# Mutating an antibody Fv against KhpA

A lone tyrosine, the only one in the target sequence, sits on the first helix of KhpA, an RNA-binding protein from Chloroflexota. The site studied here runs along that helix, through a loop rich in acids and histidines, and onto the following strand.

Target: MERIQEFVEYIVKSLVSDHEHVLINVSEEHNTVRVNVNVAQEDIGRVIGRKGRTVNSIRSLLRVLGAESGMRVELDIE

Starting Fv: VH: QVQLQQSDAELVKPGASVKISCKASGYPYTKYYIHWVKQKPEQGLEWIGYITMETGITKYNEKFKGKATLTADKSSSTAYMQLNSLTSEDSAVYFCKMQGPGYWGQGTTLTVSS VL: DIVMTQSQKFMSTSLGNRVSVTCKASQNVFKSVAWFQQKPGQSPKTLIYSATRRASGVPDRFTGSGSGTDFTLTINNVQSEDLAEYFCQQGFLPPWTFGGGTKLEIK

Modelled complex:
């Protein structure tokens, strides 16, 4: 949980211009880790990337991290 | 209007523990972090750590690991910081700060004396 | 740890003047810098976040600039209520360190 929090926080802060409004909330329910990412509205496009390439890359990395612990990881950008 | 209300000043003996509270009011969301900051008289500010109010995840400055323990009660919108094994070096004003909207608590003065 | 250096500990100015407070990061922090005002006996107040953005309710005579390693808080038309200490803080890599502060005196 804490590793996923730290990882996503670092990646998202590396992508956005408004670090003060980066809020990462990680929770676990059964075998699923839910990662909720809030950023300033102007930064949403930076996190998603062209054709969703950036957010999908983040999801791929999270899937690998989750698999090592037998967990499914879901990522939502709001 | 958003307020962070901290608990009252504490006077304690060396070796004791103290638990400082920080209650948020007037803010309708739970997806914020509470940061804790130490300020000694005539010295700068030191970041202690944060807690995510929604999910209870903590992060600490390595300097404060073992000294500070951060907890939260989401239902009362209250964050807590416990300081253990107090010494005179822990005498300071401690602030909480809300990440996101950027509000600060009024500060809690801790005095550790023999 | 990223060191935030405010090279001037004290500054003195007159009402109506323009003053600039500087802050230097020991490594690139992009625009992840905040500025705080602390008046004597009070808690800090957020003035600037993300290097250039004013917090709600902050007068437009406060402006922030810079990116990377060099950051500046500028106070135009200094008022008597600006008697305070000013701190920068980086928010890029933990621990989120503060500068040592700059005390502004008004003649």
């Amino acid at each position: 949980m804490e590793r996923i929090q730290e990882f996503v926080e670092y990646i998202v802060k590396s992508l956005v211009s408004d670090h003060e409004h980066v809020l990462i909330n990680v929770s676990e329910e059964h075998n699923t880790v839910r990662v909720n990412v809030n950023v300033a509205q102007e930064d949403i496009g930076r996190v998603i990337g062209r054709k969703g390439r950036t957010v999908n890359s983040i999801r791929s990395l999270l899937r690998v991290l989750g698999a090592e612990s037998g967990m499914r990881v879901e990522l939502d950008i709001e | 209007q958003v307020q962070l209300q901290q608990s009252d000043a504490e006077l304690v003996k060396p070796g004791a523990s103290v638990k400082i509270s920080c209650k948020a009011s007037g803010y309708p969301y739970t997806k914020y972090y509470i940061h804790w900051v130490k300020q000694k008289p005539e010295q700068g500010l030191e970041w202690i750590g944060y807690i995510t109010m929604e999910t209870g995840i903590t992060k600490y400055n390595e300097k404060f690991k073992g000294k500070a323990t951060l907890t939260a009660d989401k239902s009362s919108s209250t964050a807590y910081m416990q300081l253990n094994s107090l010494t005179s070096e822990d005498s300071a004003v401690y602030f909480c700060k809300m990440q996101g909207p950027g509000y600060w608590g009024q500060g809690t003065t801790l005095t550790v004396s023999s | 740890d990223i060191v935030m250096t405010q090279s001037q500990k004290f500054m003195s100015t007159s009402l109506g003047n323009r003053v600039s407070v500087t802050c230097k990061a020991s490594q690139n922090v992009f625009k992840s810098v905040a500025w705080f005002q602390q008046k004597p006996g009070q808690s800090p107040k957020t003035l600037i976040y993300s290097a250039t953005r004013r917090a709600s309710g902050v007068p437009d005579r406060f402006t922030g600039s810079g990116s990377g390693t060099d950051f500046t808080l500028t106070i135009n038309n200094v008022q008597s209520e600006d008697l305070a200490e000013y701190f920068c803080q980086q928010g890029f890599l933990p621990p989120w360190t503060f500068g040592g502060g700059t005390k502004l005196e008004i003649k």

All structures here are models, and every verdict on binding is a prediction drawn from them, with nothing measured. Antibody residues are marked VH or VL and numbered sequentially along each chain; unmarked residues are the target's. Each variant is built on and compared with the reference, the best design up to that point.

## 1. VH I57W

VH I57W leaves predicted binding on par with the reference. In CDR-H2, tryptophan covers M1, E2 and Q5 just as isoleucine does, so the extra bulk seems tolerated but finds no new partner. Isoleucine stays.

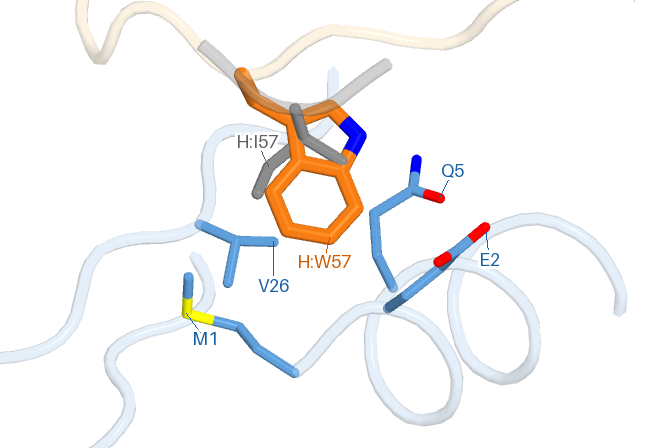
VH I57W beside M1, E2, Q5 and V26, with the old side chain gray, the new one orange and the target blue. Dashes in these pictures mark polar contacts in a single prediction; a bond that most other predictions lack is treated as absent in the text.

## 2. VH G100D and VL R53G

The predicted outcome of VH G100D with VL R53G is a loss of binding. In CDR-H3, aspartate hydrogen-bonds to H21 but gives up glycine's backbone bonds to E20 and puts an acid beside that glutamate. In CDR-L2, the salt bridge to E42 disappears. Either could be responsible, and neither is kept.

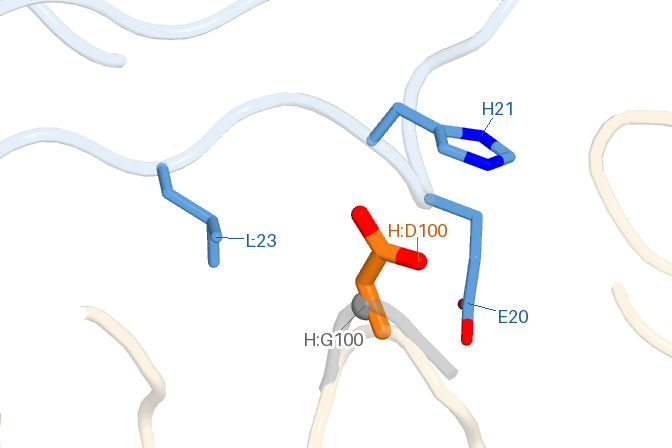
VH G100D with E20, H21 and L23.

## 3. VH G102L

In the VH G102L variant, modelled binding is about as strong as in the reference. Leucine rests against E20, which glycine only grazes, but VH G100 loses its backbone bonds to that residue. The effects may cancel, and glycine stays.

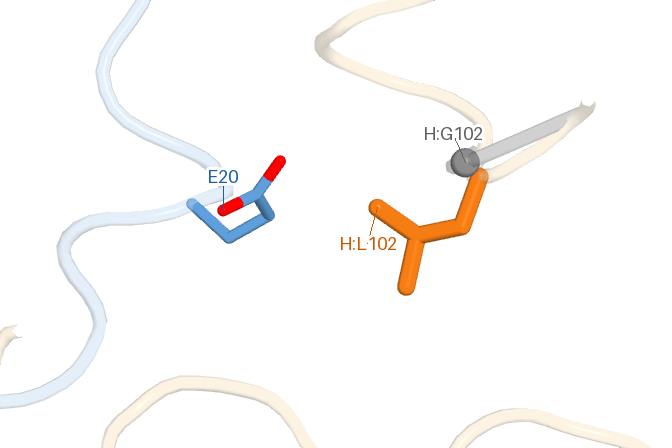
VH G102L next to E20.

## 4. VH T52S

Carrying VH T52S, the binder is expected to attach far less firmly. Threonine only brushes Q5, I24 and N25, whereas serine hydrogen-bonds to N25. However, VH K31 loses its bond to N36, and the bonds to the helix rearrange. Threonine's methyl may help shape CDR-H2, and it is retained.

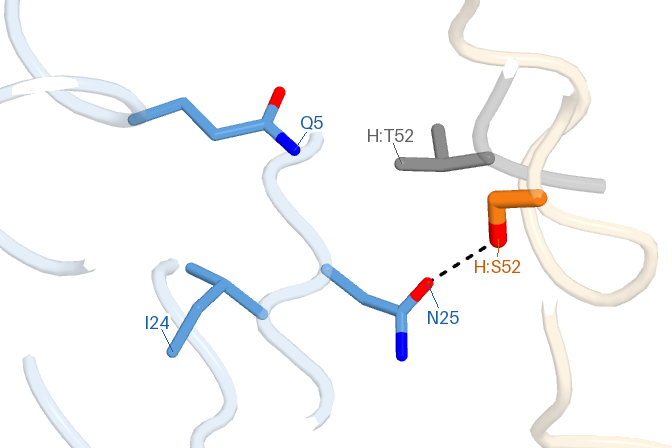
VH T52S with Q5, I24 and N25.

## 5. VH T55V

With VH T55V installed, the Fv is predicted to be a much inferior binder. Threonine lies along N25, V26 and S27 and hydrogen-bonds to the V26 backbone; valine touches only S27. The two are nearly the same shape, so the hydroxyl probably anchors this loop to the strand. Threonine stays.

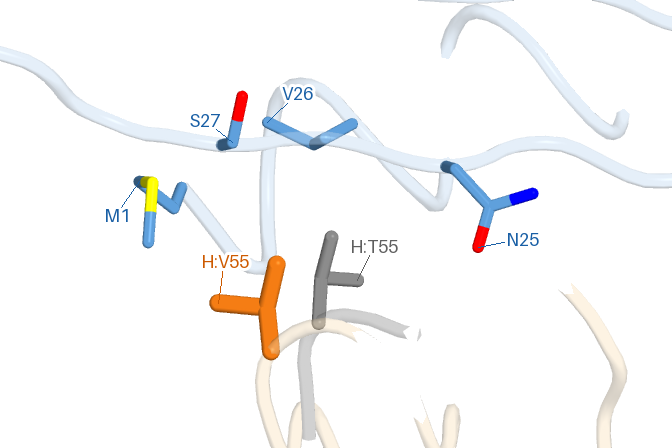
VH T55V with M1, N25, V26 and S27.

## 6. VH T58A

VH T58A is predicted to bind more loosely than the reference and is dropped. Threonine scarcely reaches E2, and alanine has no lasting contact. So small a change does not explain the loss, though shifted hydrogen bonds nearby suggest an indirect effect.

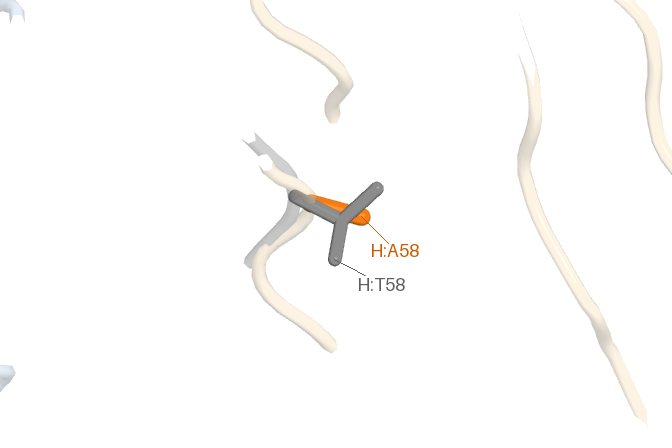
VH T58A, with the old binder overlaid on the new pose and no target residue near enough to draw.

## 7. VH I57G

The computed outcome of VH I57G is a large loss of binding, so it is discarded. Glycine abandons M1, E2 and Q5 and may also loosen the loop. Since tryptophan is tolerated here, what seems to matter is a side chain that covers the start of the helix.

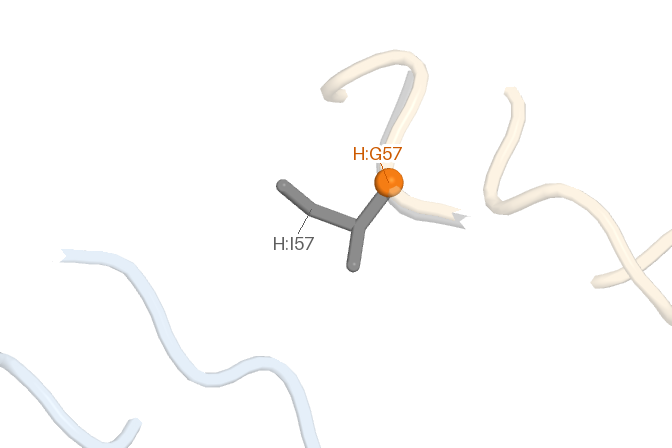
VH I57G, with the old binder superposed on the new pose and no target residue within drawing range.

## 8. VL R53K

In the VL R53K variant, predicted binding roughly matches the reference. Lysine preserves the salt bridge to E42 and also leans on D18, so either base appears to suit this acidic patch. The mutation is not adopted here.

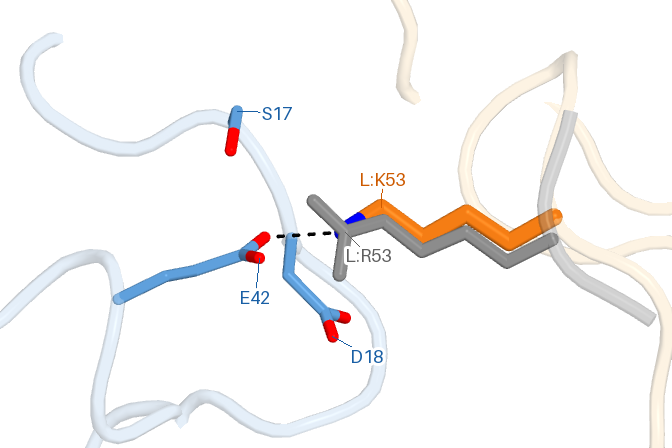
VL R53K with S17, D18 and E42.

## 9. VH I57P and VH T58I

Carrying VH I57P and VH T58I, the binder is predicted to hold far less firmly. Proline touches N25 instead of M1, E2 and Q5, and isoleucine loses the faint contact with E2. Uncovering the helix again is a plausible cause, but the two mutations cannot be separated. Both are dropped.

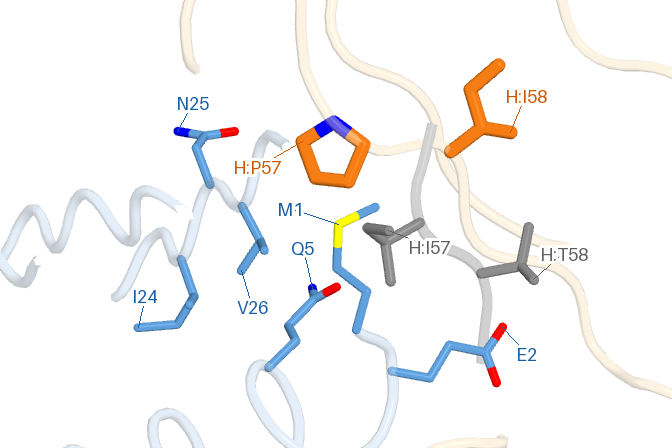
VH I57P and VH T58I with M1, E2, Q5, I24, N25 and V26.

## 10. VH G100P and VL S32A

With VH G100P and VL S32A installed, the Fv is predicted to be a superior binder. Proline trades glycine's backbone bonds to E20 and H21 for packing against H21. In CDR-L1, alanine keeps serine's contact with H19 without the hydrogen bond, while elsewhere VH Q99 gains a bond to the E20 backbone. A stiffer CDR-H3 may help, but the credit belongs to the pair, which enters the reference.

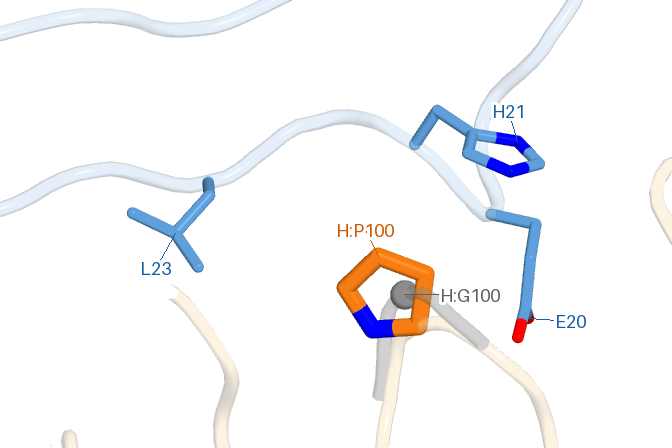
VH G100P with E20, H21 and L23.

## 11. VH P100N

VH P100N is expected to bind far more loosely than the new reference. Asparagine still touches H21 and adds a hydrogen bond to it, but VH G102 loses its backbone bond to E20. Proline's hold on the loop conformation seems worth more than a polar contact, and it stays.

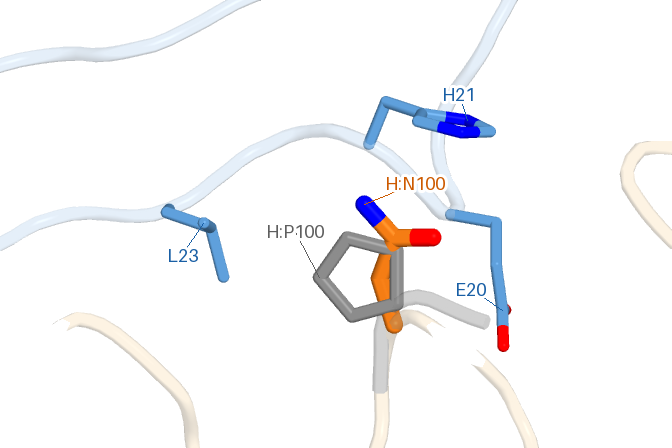
VH P100N with E20, H21 and L23.

## 12. VL R53K and VL W96Y

The predicted outcome of VL R53K with VL W96Y is a gain in binding, and both are carried forward. Lysine keeps the bridge to E42 and the packing on D18, but loses arginine's bond to S17 and bridge to D18. In CDR-L3, tyrosine hydrogen-bonds to K13 where tryptophan leaned on E9, and VH Y33 and VH Y50 make new contacts with E9. The neutral result of variant 8 points toward the tyrosine, though that comparison uses an earlier reference.

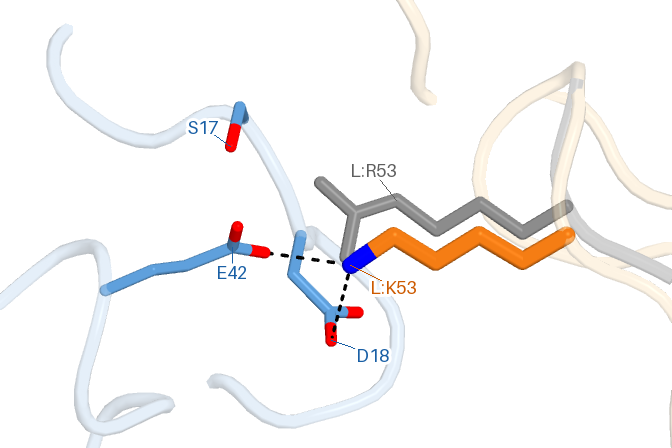
VL R53K beside S17, D18 and E42.

## 13. VL Y49S

In the VL Y49S variant, modelled binding is weaker than in the reference. This framework tyrosine spans E20 and H21, while serine reaches only E20. The ring probably supplies a useful surface for the histidine, and it is kept.

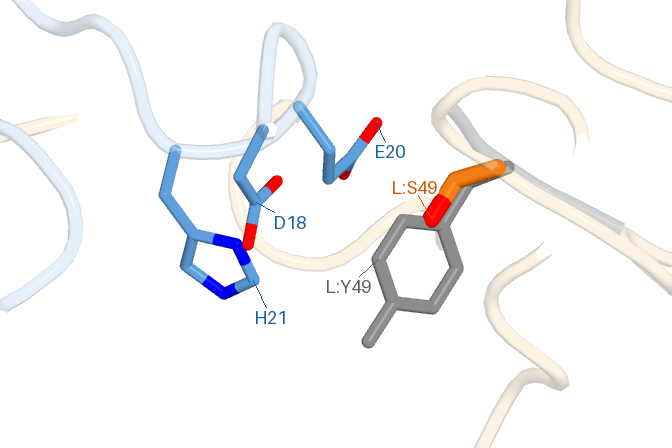
VL Y49S with D18, E20 and H21.

## 14. VH T58L and VL Y49R

Carrying VH T58L and VL Y49R, the binder is expected to attach much less firmly. Leucine loses threonine's marginal touch on E2. Arginine looks well matched, bridging to D18 and hydrogen-bonding to H21, but the ring's packing on H21 is gone, and VH Y33 and VH Y50 lose contacts with E9. Both positions also fare poorly when mutated alone to other residues, so either may contribute. Neither mutation is kept.

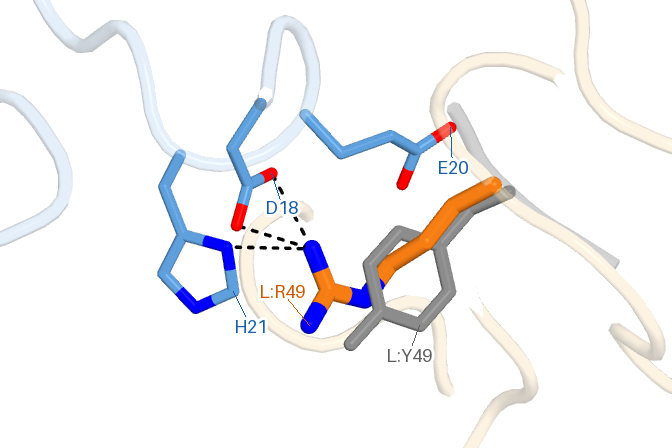
VL Y49R with D18, E20 and H21.

## 15. VL F30R

With VL F30R installed, the Fv is computed to be a better binder, and it becomes the reference. In CDR-L1, phenylalanine rests on S14, whereas arginine only skims S14 and H19, so local contacts do not explain the gain. Positive charge may suit this acidic face, or the pose may settle differently, since VH Y33 and VH Y50 both gain bonds to Q5.

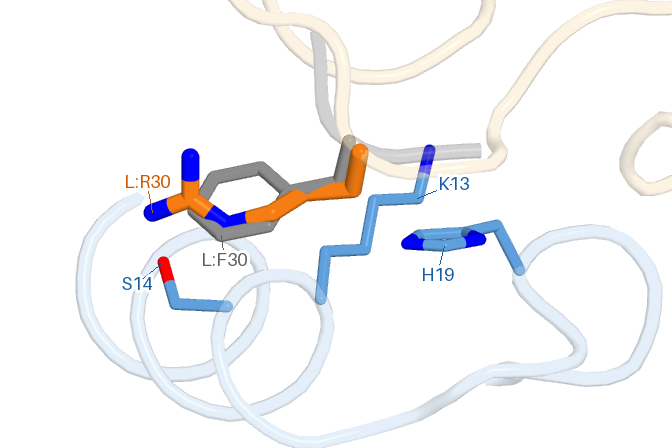
VL F30R with K13, S14 and H19.

## 16. VL L93F

VL L93F leaves computed binding about level with the reference. Leucine and phenylalanine both lie against Y10, which suggests that hydrophobic cover is enough and an aromatic ring adds little. Leucine stays.

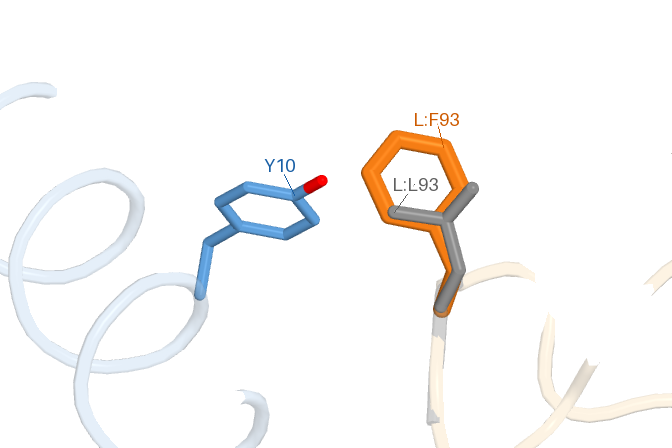
VL L93F next to Y10.

## 17. VH Y33K

The modelled outcome of VH Y33K is a loss of binding. In CDR-H1, tyrosine ties helix to strand, bonding to Q5 and the I24 backbone while resting on L23. Lysine keeps L23 and bridges to E9, but forfeits both hydrogen bonds and approaches the like-charged K13. That appears a poor trade, and tyrosine stays.

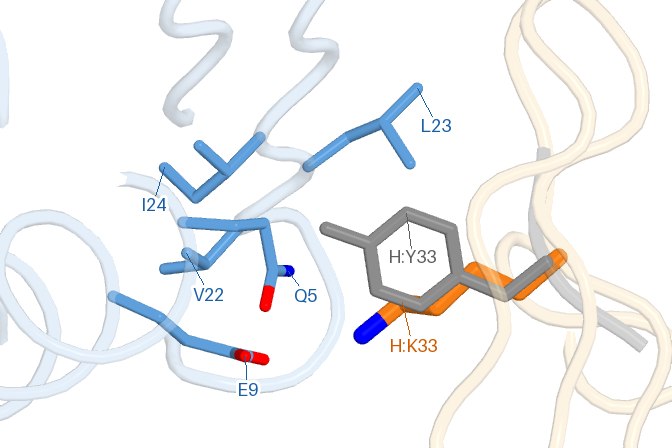
VH Y33K with Q5, E9, V22, L23 and I24.

## 18. VH T52N and VL G91D

In the variant with VH T52N and VL G91D, predicted binding is weaker than in the reference. Asparagine turns threonine's light touch into hydrogen bonds with N25 and the I24 backbone, but VH T55 loses its hold on V26. In CDR-L3, aspartate keeps glycine's backbone bond to K13 while bringing negative charge near E20. Either could account for the loss, and both are dropped.

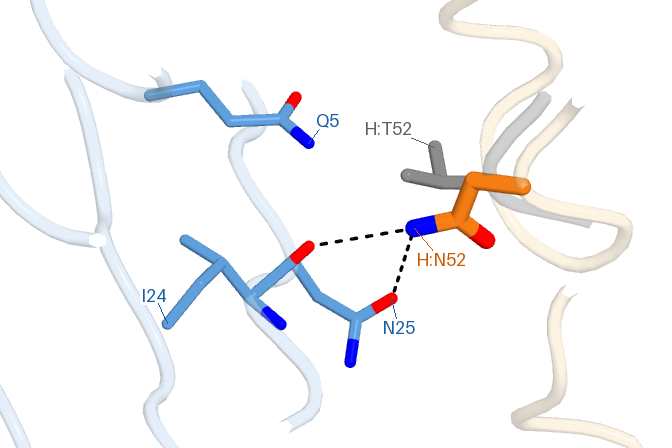
VH T52N with Q5, I24 and N25.

## What the target wants

The best design overall is variant 15, carrying VH G100P and VL F30R, S32A, R53K and W96Y. It is predicted to bind far better than the starting Fv, with a confidently modelled interface.

Final Fv: VH: QVQLQQSDAELVKPGASVKISCKASGYPYTKYYIHWVKQKPEQGLEWIGYITMETGITKYNEKFKGKATLTADKSSSTAYMQLNSLTSEDSAVYFCKMQPPGYWGQGTTLTVSS VL: DIVMTQSQKFMSTSLGNRVSVTCKASQNVRKAVAWFQQKPGQSPKTLIYSATKRASGVPDRFTGSGSGTDFTLTINNVQSEDLAEYFCQQGFLPPYTFGGGTKLEIK

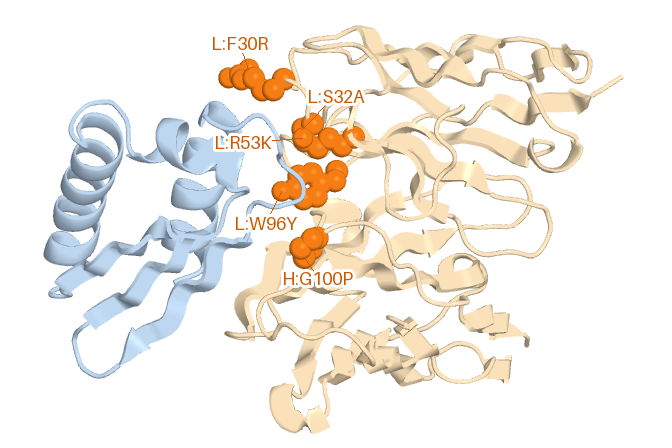
The final complex, with the target pale blue, the binder pale orange and side chains that differ from the start as orange spheres.

Along the helix, the predictions favor a substantial hydrophobic side chain at VH 57 over M1, E2 and Q5, and leucine or phenylalanine at VL 93 against Y10. The preferred model also has VH Y50 bonding to Q5 and E9, VH K59 bridging to E6 and VL Y96 bonding to K13. On the strand, the predictions favor hydrogen bonds from VH Y33 and VH T55 to the target's backbone, with the threonines at VH 52 and 58 left in place.

Around the acidic loop, they favor proline at VH 100 and tyrosine at VL 49 against H21, a base at VL 53 for E42, and arginine over phenylalanine at VL 30. They argue against stripping side chains that cover the target and, more tentatively, against acids near E20. A new hydrogen bond or salt bridge is no guarantee of better predicted binding, especially when it displaces existing packing or a bond to the target's backbone.